# Substitutions in a minibinder against a MarR family regulator

The target was a DNA-binding MarR family transcriptional regulator from Actinomycetes.

Target sequence: MTHDAAVAEGGAADAGVASAAELAGSLRTVVGRLSHQLRVPAASQGVTPTRLSALIALERAGVLRPSVLAASLGITPASTSRLVESLESEAWVNRGVDPDDGRACLLSLTAEGSAMLARLRSETDSMLADDLAALAPEARRTLADALPVLIELADRWVAPTRDE

Starting binder sequence: MSREYFAQYFDEEFILELFLDFLDDFESGDFRASDDDSPEEIFEQFVNVTSRLYGYIFSEEEAEKYYELFLEVLAARA

A model of the two together, with the target as the first chain:
């Protein structure tokens, strides 16, 4: 019985192992800061965070109704209308007719919009690669080792569950 | 998780940076629909947009804490 208490000591008394709740809070904060930083290259070229998010949402979905885009971005229907007009003026977004409701439209990414996203992604990757190269080699290895876990988490958050 | 842990990552300087970035985006004319939006409506949009852009979801307490700062920033840009 005494050795059970000694074994439990290492797990309970050693605060070096962060709880799931502590990791969740830290992860949420760090992801937010990194997500903000990753948008810098686009913003410096006049592709605002909201423009970028709209283009990414359309790339991911293929087509979206304006109401779904608005919800995805967290902005109002009126703001969505203004944003879409802006993206159309750049020839990045097309507007088509919703075959199920002739009064509504479907939004999609143009070939030029897709090319713009690919270019911005490449520039962001270059910036990130420079930042990673500045890390100590063991820090890069630690990050690389963690990547499969982060990918698994990301896949769970994006993929619909069977139970829904 | 403790508030000290969150305070380490949610300092006022970062929140201010988010406000200013949002207001620049909002005021660029790309998605501002009306000059008549109330400060409360604009703040609600800030919270909604920020959580979608960055995975950042403010607790109700955090939102209340920073609303007065937001009003000051908004007034200074008018």
């Amino acid at each position: 019985m005494t050795h059970d208490a000694a074994v439990a000591e290492g797990g309970a008394a050693d605060a070096g192992v962060a709880s799931a709740a502590e990791l969740a809070g830290s992860l949420r904060t760090v992801v937010g800061r990194l997500s903000h930083q990753l948008r810098v290259p686009a913003a410096s070229q006049g592709v605002t965070p909201t423009r970028l998010s709209a283009l990414i949402a359309l790339e991911r979905a293929g087509v979206l109704r304006p109401s779904v885009l608005a919800a995805s971005l967290g902005i109002t229907p009126a703001s969505t209308s203004r944003l879409v007009e802006s993206l159309e003026s750049e020839a990045w977004v097309n507007r088509g007719v919703d075959p199920d409701d002739g009064r509504a439209c479907l939004l999609s990414l143009t070939a030029e919009g897709s090319a713009m996203l690919a270019r911005l992604r490449s520039e962001t990757d270059s910036m990130l690669a420079d930042d990673l190269a500045a890390l100590a080699p063991e820090a890069r290895r630690t990050l690389a080792d963690a990547l499969p876990v982060l990918i698994e988490l990301a896949d769970r958050w994006v993929a619909p569950t069977r139970d829904e | 998780m403790s508030r000290e842990y969150f305070a380490q990552y949610f300092d006022e300087e970062f929140i201010l940076e988010l406000f200013l970035d949002f207001l620049d985006d909002f005021e660029s004319g790309d998605f501002r629909a009306s000059d008549d939006d109330s400060p409360e409506e604009i703040f609600e949009q800030f919270v909604n947009v920020t959580s979608r852009l960055y995975g950042y979801i403010f607790s109700e307490e955090e939102a209340e804490k920073y609303y007065e700062l937001f009003l000051e920033v908004l007034a200074a840009r008018a």

All structures and binding effects described here were predicted by a model, not measured in experiments.

## Design 1

The starting binder received four substitutions: glutamate 12 to aspartate, aspartate 30 to leucine, glutamate 44 to alanine and arginine 52 to lysine. Predicted binding was stronger, and this design became the parent.

In the binder's loops, Asp12 gained a salt bridge to target Arg33, while Leu30 exchanged the aspartate's polar bonds with target Arg51, Leu83 and Ser86 for packing against Thr50 and Leu83, a plausible match for a nonpolar side chain. In binder helix 3, Lys52 kept only target Leu73 from the arginine's wider footprint, and position 44 remained without a lasting contact. The pose also shifted, so no single substitution could take the credit.

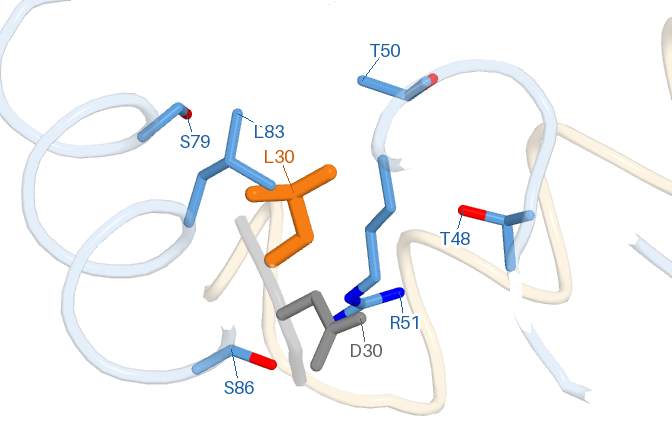
Aspartate 30 to leucine, with the old side chain in gray, the new one in orange and target residues including Thr50, Arg51 and Leu83 in blue. Throughout, dashed lines are the polar contacts of just the one model drawn; the text follows the consensus of the predictions, so the two can differ.

## Design 2

Changing serine 28 to glutamate and leucine 30 to phenylalanine made predicted binding far weaker, and the parent was kept.

The variant could not be placed reliably on the target. In the parent, Ser28 of helix 2 had hydrogen-bonded to target Arg51, and Leu30 had rested against target Thr50 and Leu83. An aromatic ring may have been too bulky there, although its effect was not separable from the glutamate's.

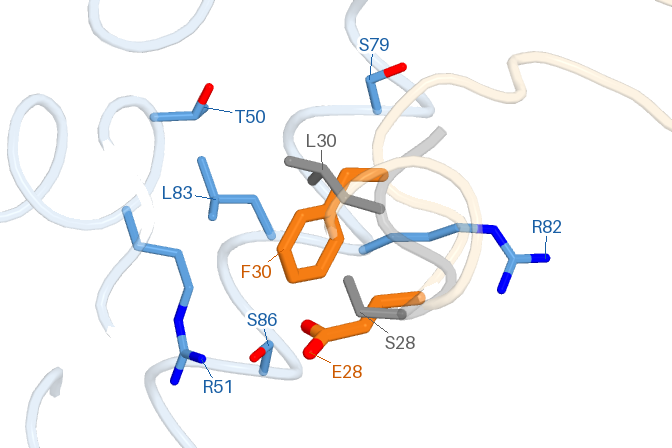
Leucine 30 to phenylalanine and serine 28 to glutamate, near target Thr50, Arg51 and Leu83.

## Design 3

This design combined aspartate 25 to tyrosine, glycine 29 to glutamate, leucine 30 to histidine and tyrosine 56 to aspartate. The modelled interface deteriorated sharply, leaving no dependable binding mode.

Binder Asp25, in helix 2, had hydrogen-bonded to target Thr48 and Thr50, an arrangement a large tyrosine probably could not reproduce. Histidine also made the binder's loop more polar beside target Leu83. Binder Gly29 and Tyr56 had only grazed the target.

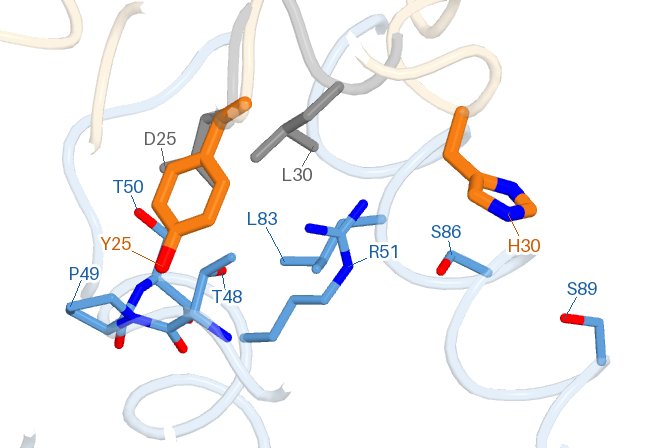
Aspartate 25 to tyrosine and leucine 30 to histidine, overlaid on the parent's pose near target Thr48, Thr50 and Leu83.

## Design 4

Helix 2 was altered by changing aspartate 25 to glutamate and serine 28 to glutamine. Predicted affinity was higher, and both substitutions were carried forward.

Binder Glu25 kept the hydrogen bonds to target Thr48 and Thr50, and added packing against Thr50 and a bond to its backbone. The extra methylene may have let the carboxylate seat better. Binder Gln28 lost the serine's bond to target Arg51 and merely brushed Thr48. Nearby, target Arg82 gave up a salt bridge with binder Asp37 but bonded to the backbone of binder Arg32.

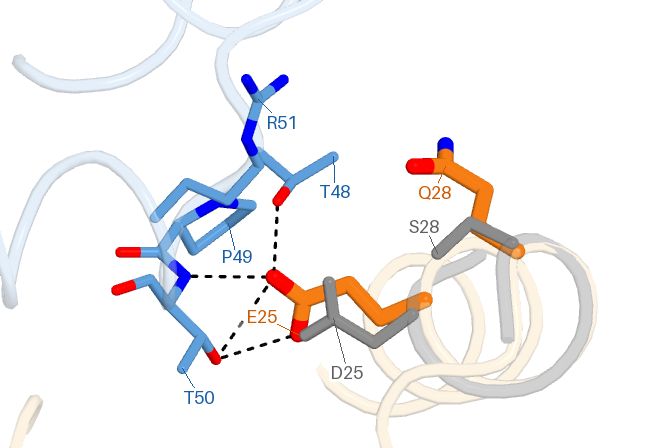
Aspartate 25 to glutamate and serine 28 to glutamine, beside target Thr48, Thr50 and Arg51.

## Design 5

Together, glutamine 28 to histidine and tyrosine 54 to phenylalanine were predicted to impair binding, so neither was retained.

Binder His28 lost the glutamine's marginal contact with target Thr48. In binder helix 3, Phe54 lay against target Ser35, His36 and Arg39 just as tyrosine had, despite lacking the hydroxyl. The backbone bond from binder Arg32 to target Arg82 gave way to packing. These modest differences did not clearly explain the result.

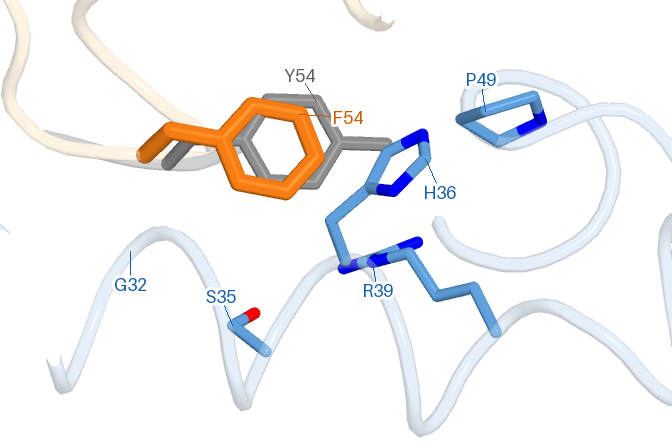
Tyrosine 54 to phenylalanine, with target Ser35, His36 and Arg39.

## Design 6

The substitutions were phenylalanine 14 to leucine, glutamine 28 to lysine, lysine 52 to arginine and leucine 53 to glutamate. Predicted affinity was much lower, and no convincing complex emerged.

Binder Phe14, in helix 2, had covered target Gly32, Arg33 and His36, while binder Leu53, in helix 3, had met target Pro49 and Ser53. Losing the ring and putting a charge beside proline were both plausible costs. Arginine 52 was less suspect, having been present in the starting binder.

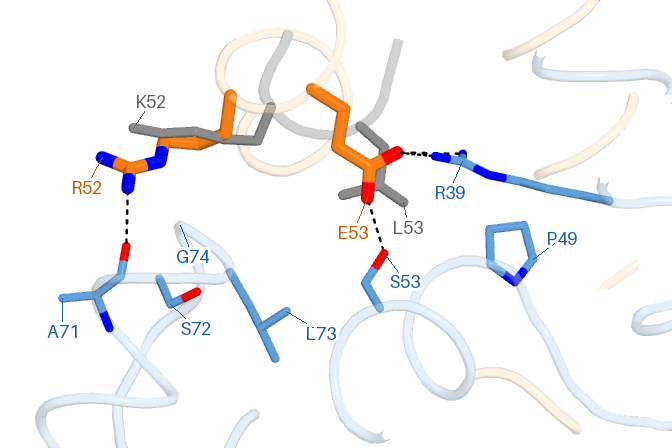
Leucine 53 to glutamate and lysine 52 to arginine, near target Pro49, Ser53 and Leu73.

## Design 7

Phenylalanine 6 to leucine, in helix 1, was paired with aspartate 36 to glycine, in a loop. The modelled interface improved, making this the new parent.

Neither position held a persistent target contact before or after. Instead, binder Arg32 traded its backbone bond to target Arg82 for bonds to Thr76 and Ser79, and settled against target Ala78. Glycine may have given the loop freedom to rearrange, but any such effect was indirect and was not isolated.

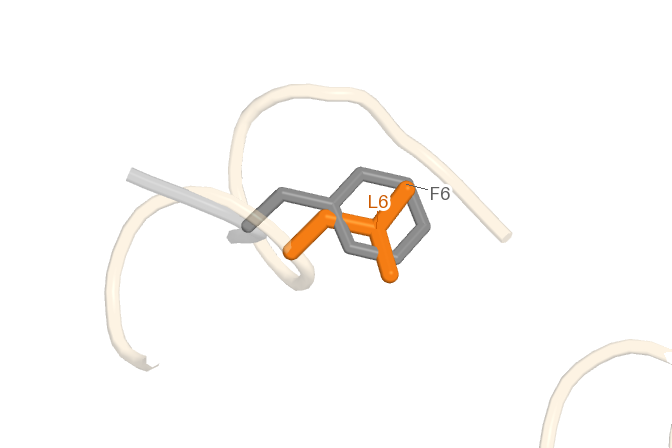
Phenylalanine 6 to leucine, with no target residue near enough to be drawn.

## Design 8

With aspartate 21 to serine, leucine 30 to isoleucine, serine 38 to threonine and leucine 53 to glutamine, predicted binding was much weaker.

Target His36 lost both its hydrogen bond with binder position 21, in helix 2, and its contact with binder Leu18. Binder Gln53 hydrogen-bonded to target Ser53 but surrendered the leucine's packing against Arg39 and Pro49, apparently a poor exchange. Binder Ile30 still reached target Leu83 but not Arg51, and binder Thr38 stayed out of the interface.

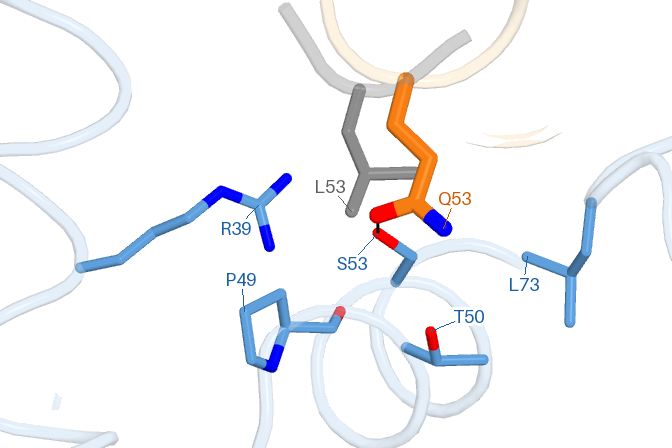
Leucine 53 to glutamine, among target Arg39, Pro49 and Ser53.

## Design 9

Changing arginine 32 to glutamine and glutamine 45 to leucine was predicted to impair binding severely.

In binder helix 3, Leu45 still touched target Ile75 and Thr76, but could not make the glutamine's hydrogen bonds to Ser79 and the Thr76 backbone. Binder Gln32 kept its backbone bonds and removed a positive charge close to target Arg82, yet lost contact with Ala78. Binder Phe31 also left target Ile75. These losses seemed to outweigh any relief from repulsion.

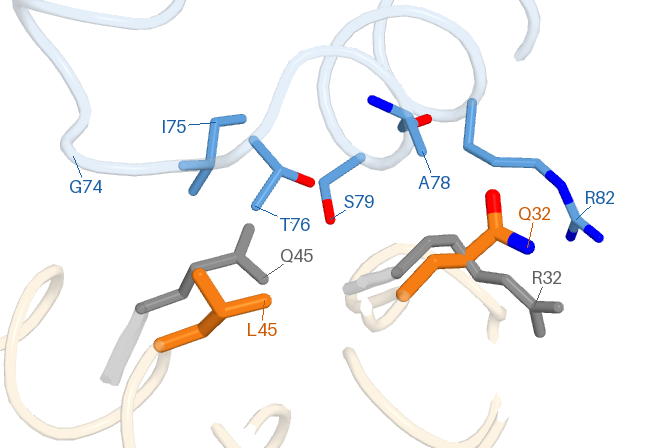
Arginine 32 to glutamine and glutamine 45 to leucine, near target Thr76, Ser79 and Arg82.

## Design 10

This design carried phenylalanine 14 to leucine, glutamate 25 to arginine, glutamine 28 to alanine and isoleucine 57 to lysine. Its predicted affinity was far lower, and its placement was uncertain.

Arginine at binder position 25 replaced a hydrogen-bond acceptor with a long donor, probably a poor fit for the carboxylate's site at target Thr48 and Thr50. Alanine could not keep the bond that Gln28 made to target Arg51 in this parent, and the binder's Phe14 ring was again missing.

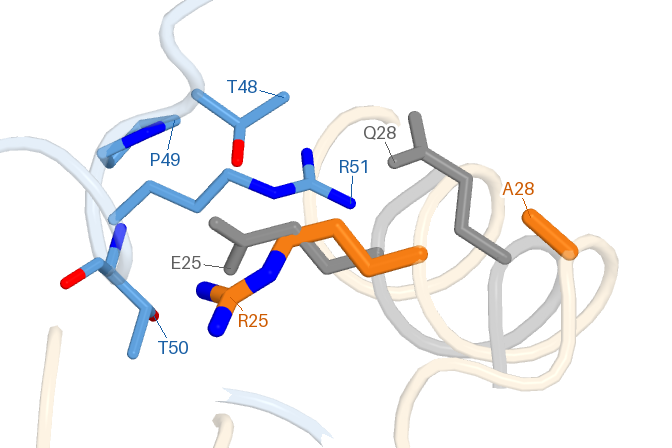
Glutamate 25 to arginine and glutamine 28 to alanine, superimposed on the parent's pose beside target Thr48, Thr50 and Arg51.

## Design 11

Within helix 2, leucine 18 to methionine was combined with aspartate 24 to glutamate. The modelled interface deteriorated, and the parent stood.

Binder Met18 did not maintain the leucine's contact with target His36, perhaps because its flexible chain settled less readily on the ring. Binder Glu24 made fuller contact with target Thr48, and the backbone of binder Gly29 bonded to target Arg82, but these gains evidently did not compensate.

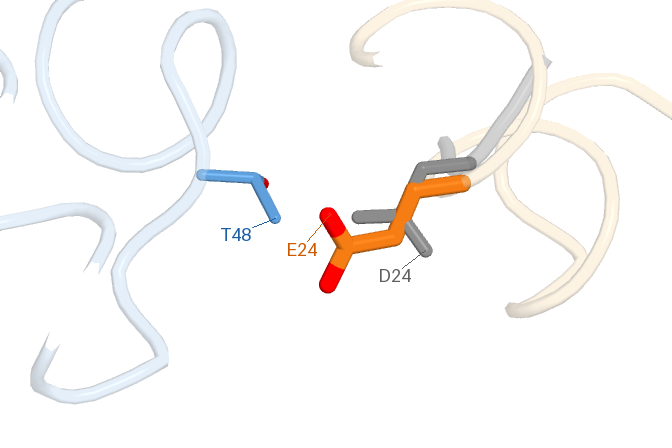
Aspartate 24 to glutamate, next to target Thr48.

## Design 12

After leucine 18 to phenylalanine and aspartate 21 to alanine, predicted binding was weaker.

Binder Phe18 preserved the contact with target His36. Binder Ala21 still touched target Pro49 but could not hydrogen-bond to His36, the same loss seen with serine in design 8, which suggested that the carboxylate mattered. The binder's loop also lost the links from Leu30 to target Ser79 and from Phe31 to target Ile75.

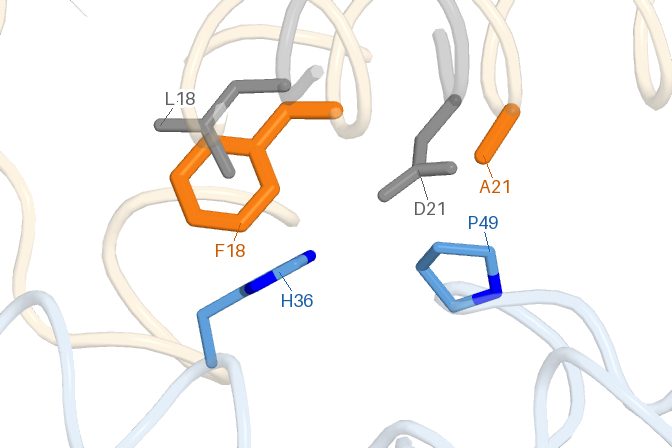
Aspartate 21 to alanine and leucine 18 to phenylalanine, with target His36 and Pro49.

## Design 13

Glutamate 25 to tyrosine, glycine 29 to tryptophan, serine 34 to tyrosine and asparagine 48 to threonine were introduced together. They were predicted to impair binding greatly, with no well-defined complex.

The binder lost the carboxylate that had engaged target Thr48 and Thr50, and the helix 3 amide that had bonded to the backbone of target Gly74. Large aromatics at loop positions 29 and 34, which had only skimmed the target, may also have distorted the loop.

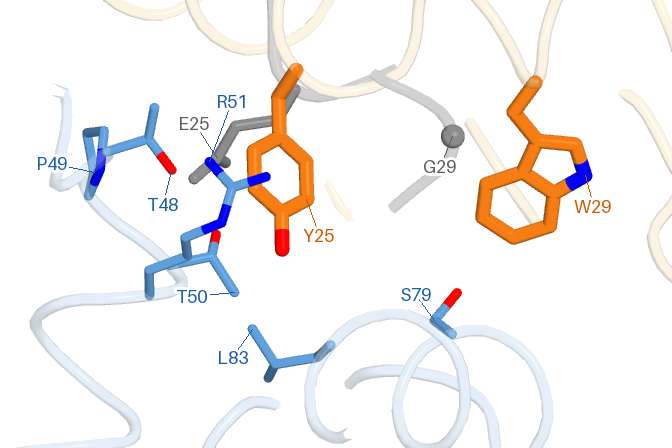
Glutamate 25 to tyrosine and glycine 29 to tryptophan, overlaid on the parent's pose near target Thr48, Thr50 and Leu83.

## Design 14

Aspartate 12 to glutamate accompanied asparagine 48 to tyrosine. Predicted binding was far weaker, and the binder found no reliable position.

Binder Asp12 had formed a salt bridge with target Arg33, which glutamate had not made in the starting binder. That binder had still docked, however, so suspicion fell more on Tyr48. Its ring may not have fitted where the compact asparagine had bonded to the backbone of target Gly74.

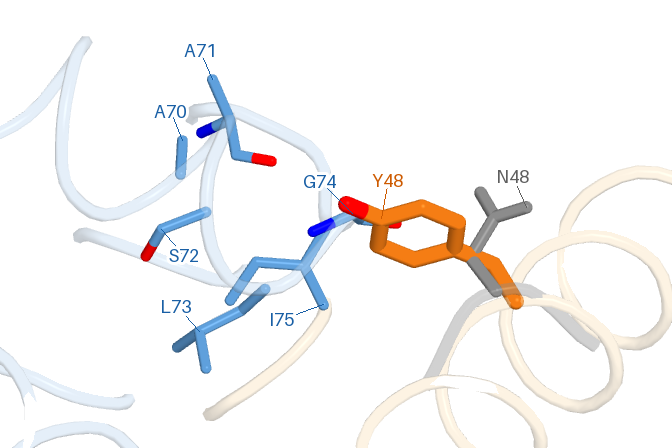
Asparagine 48 to tyrosine, placed on the parent's pose beside target Leu73, Gly74 and Ile75.

## Design 15

The changes were leucine 18 to lysine, leucine 30 to methionine, arginine 32 to lysine and glutamine 45 to alanine. The modelled interface deteriorated drastically, so new contacts could not be assigned.

As in design 9, binder position 45 lost the amide that had bonded to target Thr76 and Ser79. Binder Lys18 introduced a charge where leucine had met target His36, and binder Met30 may have fitted less snugly against target Arg51 and Leu83.

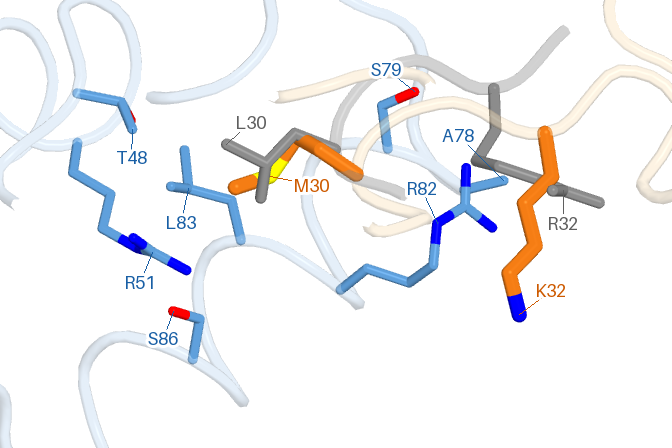
Leucine 30 to methionine and arginine 32 to lysine, near target Arg51, Ser79, Arg82 and Leu83.

## Design 16

This design brought together phenylalanine 14 to asparagine, aspartate 21 to lysine, leucine 30 to alanine and tyrosine 56 to glycine. Predicted affinity was much lower, with no trustworthy docked arrangement.

Replacing binder Phe14 and Asp21 removed both aromatic packing and an acidic hydrogen-bond partner from target His36, which probably undermined that site. Binder Ala30 also offered less nonpolar surface to target Leu83.

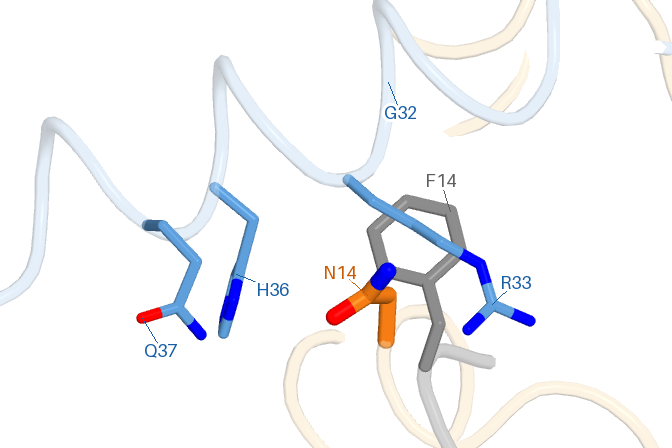
Phenylalanine 14 to asparagine, superimposed on the parent's pose with target Gly32, Arg33 and His36.

## Design 17

Phenylalanine 14 to isoleucine and leucine 30 to alanine left predicted binding far weaker and the binder's placement unresolved.

Both new side chains were hydrophobic but smaller, suggesting that size and shape mattered too. Isoleucine probably could not cover target Gly32, Arg33 and His36 as a flat ring had, and alanine may have fallen short of target Arg51 and Leu83. Neither change was tested alone.

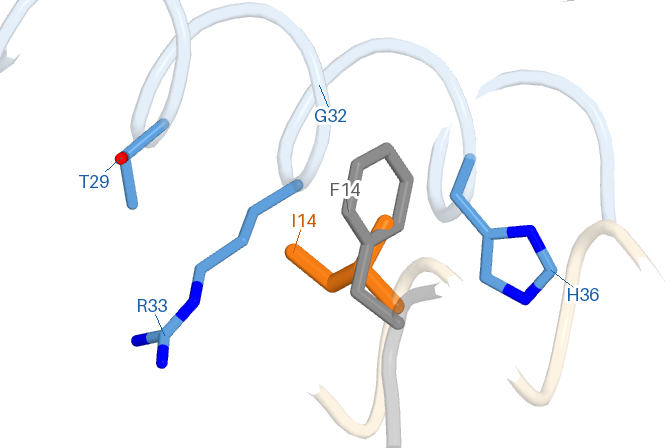
Phenylalanine 14 to isoleucine, beside target Gly32, Arg33 and His36.

## The best design and what the predictions favor

Design 7 was the best overall, with a confidently modelled interface and far stronger predicted binding than the starting binder. It accumulated the substitutions of designs 1, 4 and 7, giving Leu6, Asp12, Glu25, Gln28, Leu30, Gly36, Ala44 and Lys52.

Final binder sequence: MSREYLAQYFDDEFILELFLDFLDEFEQGLFRASDGDSPEEIFAQFVNVTSKLYGYIFSEEEAEKYYELFLEVLAARA

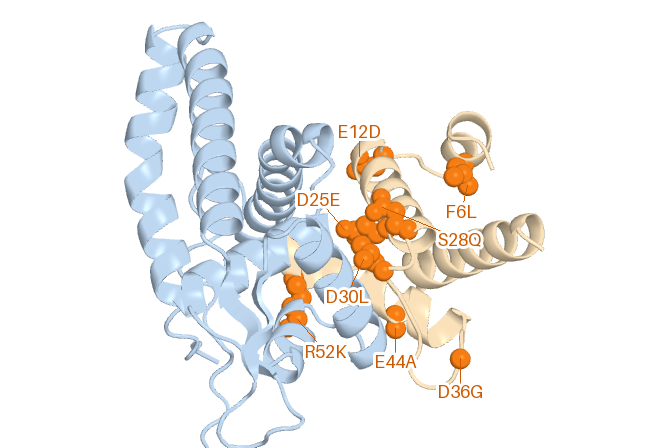
The whole final complex, with the target in pale blue, the binder in pale orange and side chains that differ from the start as orange spheres.

Because substitutions always came in groups, preferences at single positions remain inferences. Along the target helix bearing Arg33 and His36, the predictions favor a binder with aspartate at 12, an aromatic ring at 14, leucine at 18 and a carboxylate at 21, with Tyr54 alongside. At target Thr48 and Thr50, they favor an acid at binder position 25, preferably glutamate. Leucine is favored at binder position 30, against target Arg51 and Leu83, and at binder position 53, against target Pro49. The target stretch from Gly74 to Ser79 is best served by hydrogen bonds from the binder's Gln45 and Asn48 amides and its Arg32 backbone.

The predictions argue against shrinking binder Phe14, replacing Leu30 even with another hydrophobic residue, putting aromatic or positive side chains at 25, making 53 polar, or removing the hydrogen-bonding groups at 21, 45 and 48.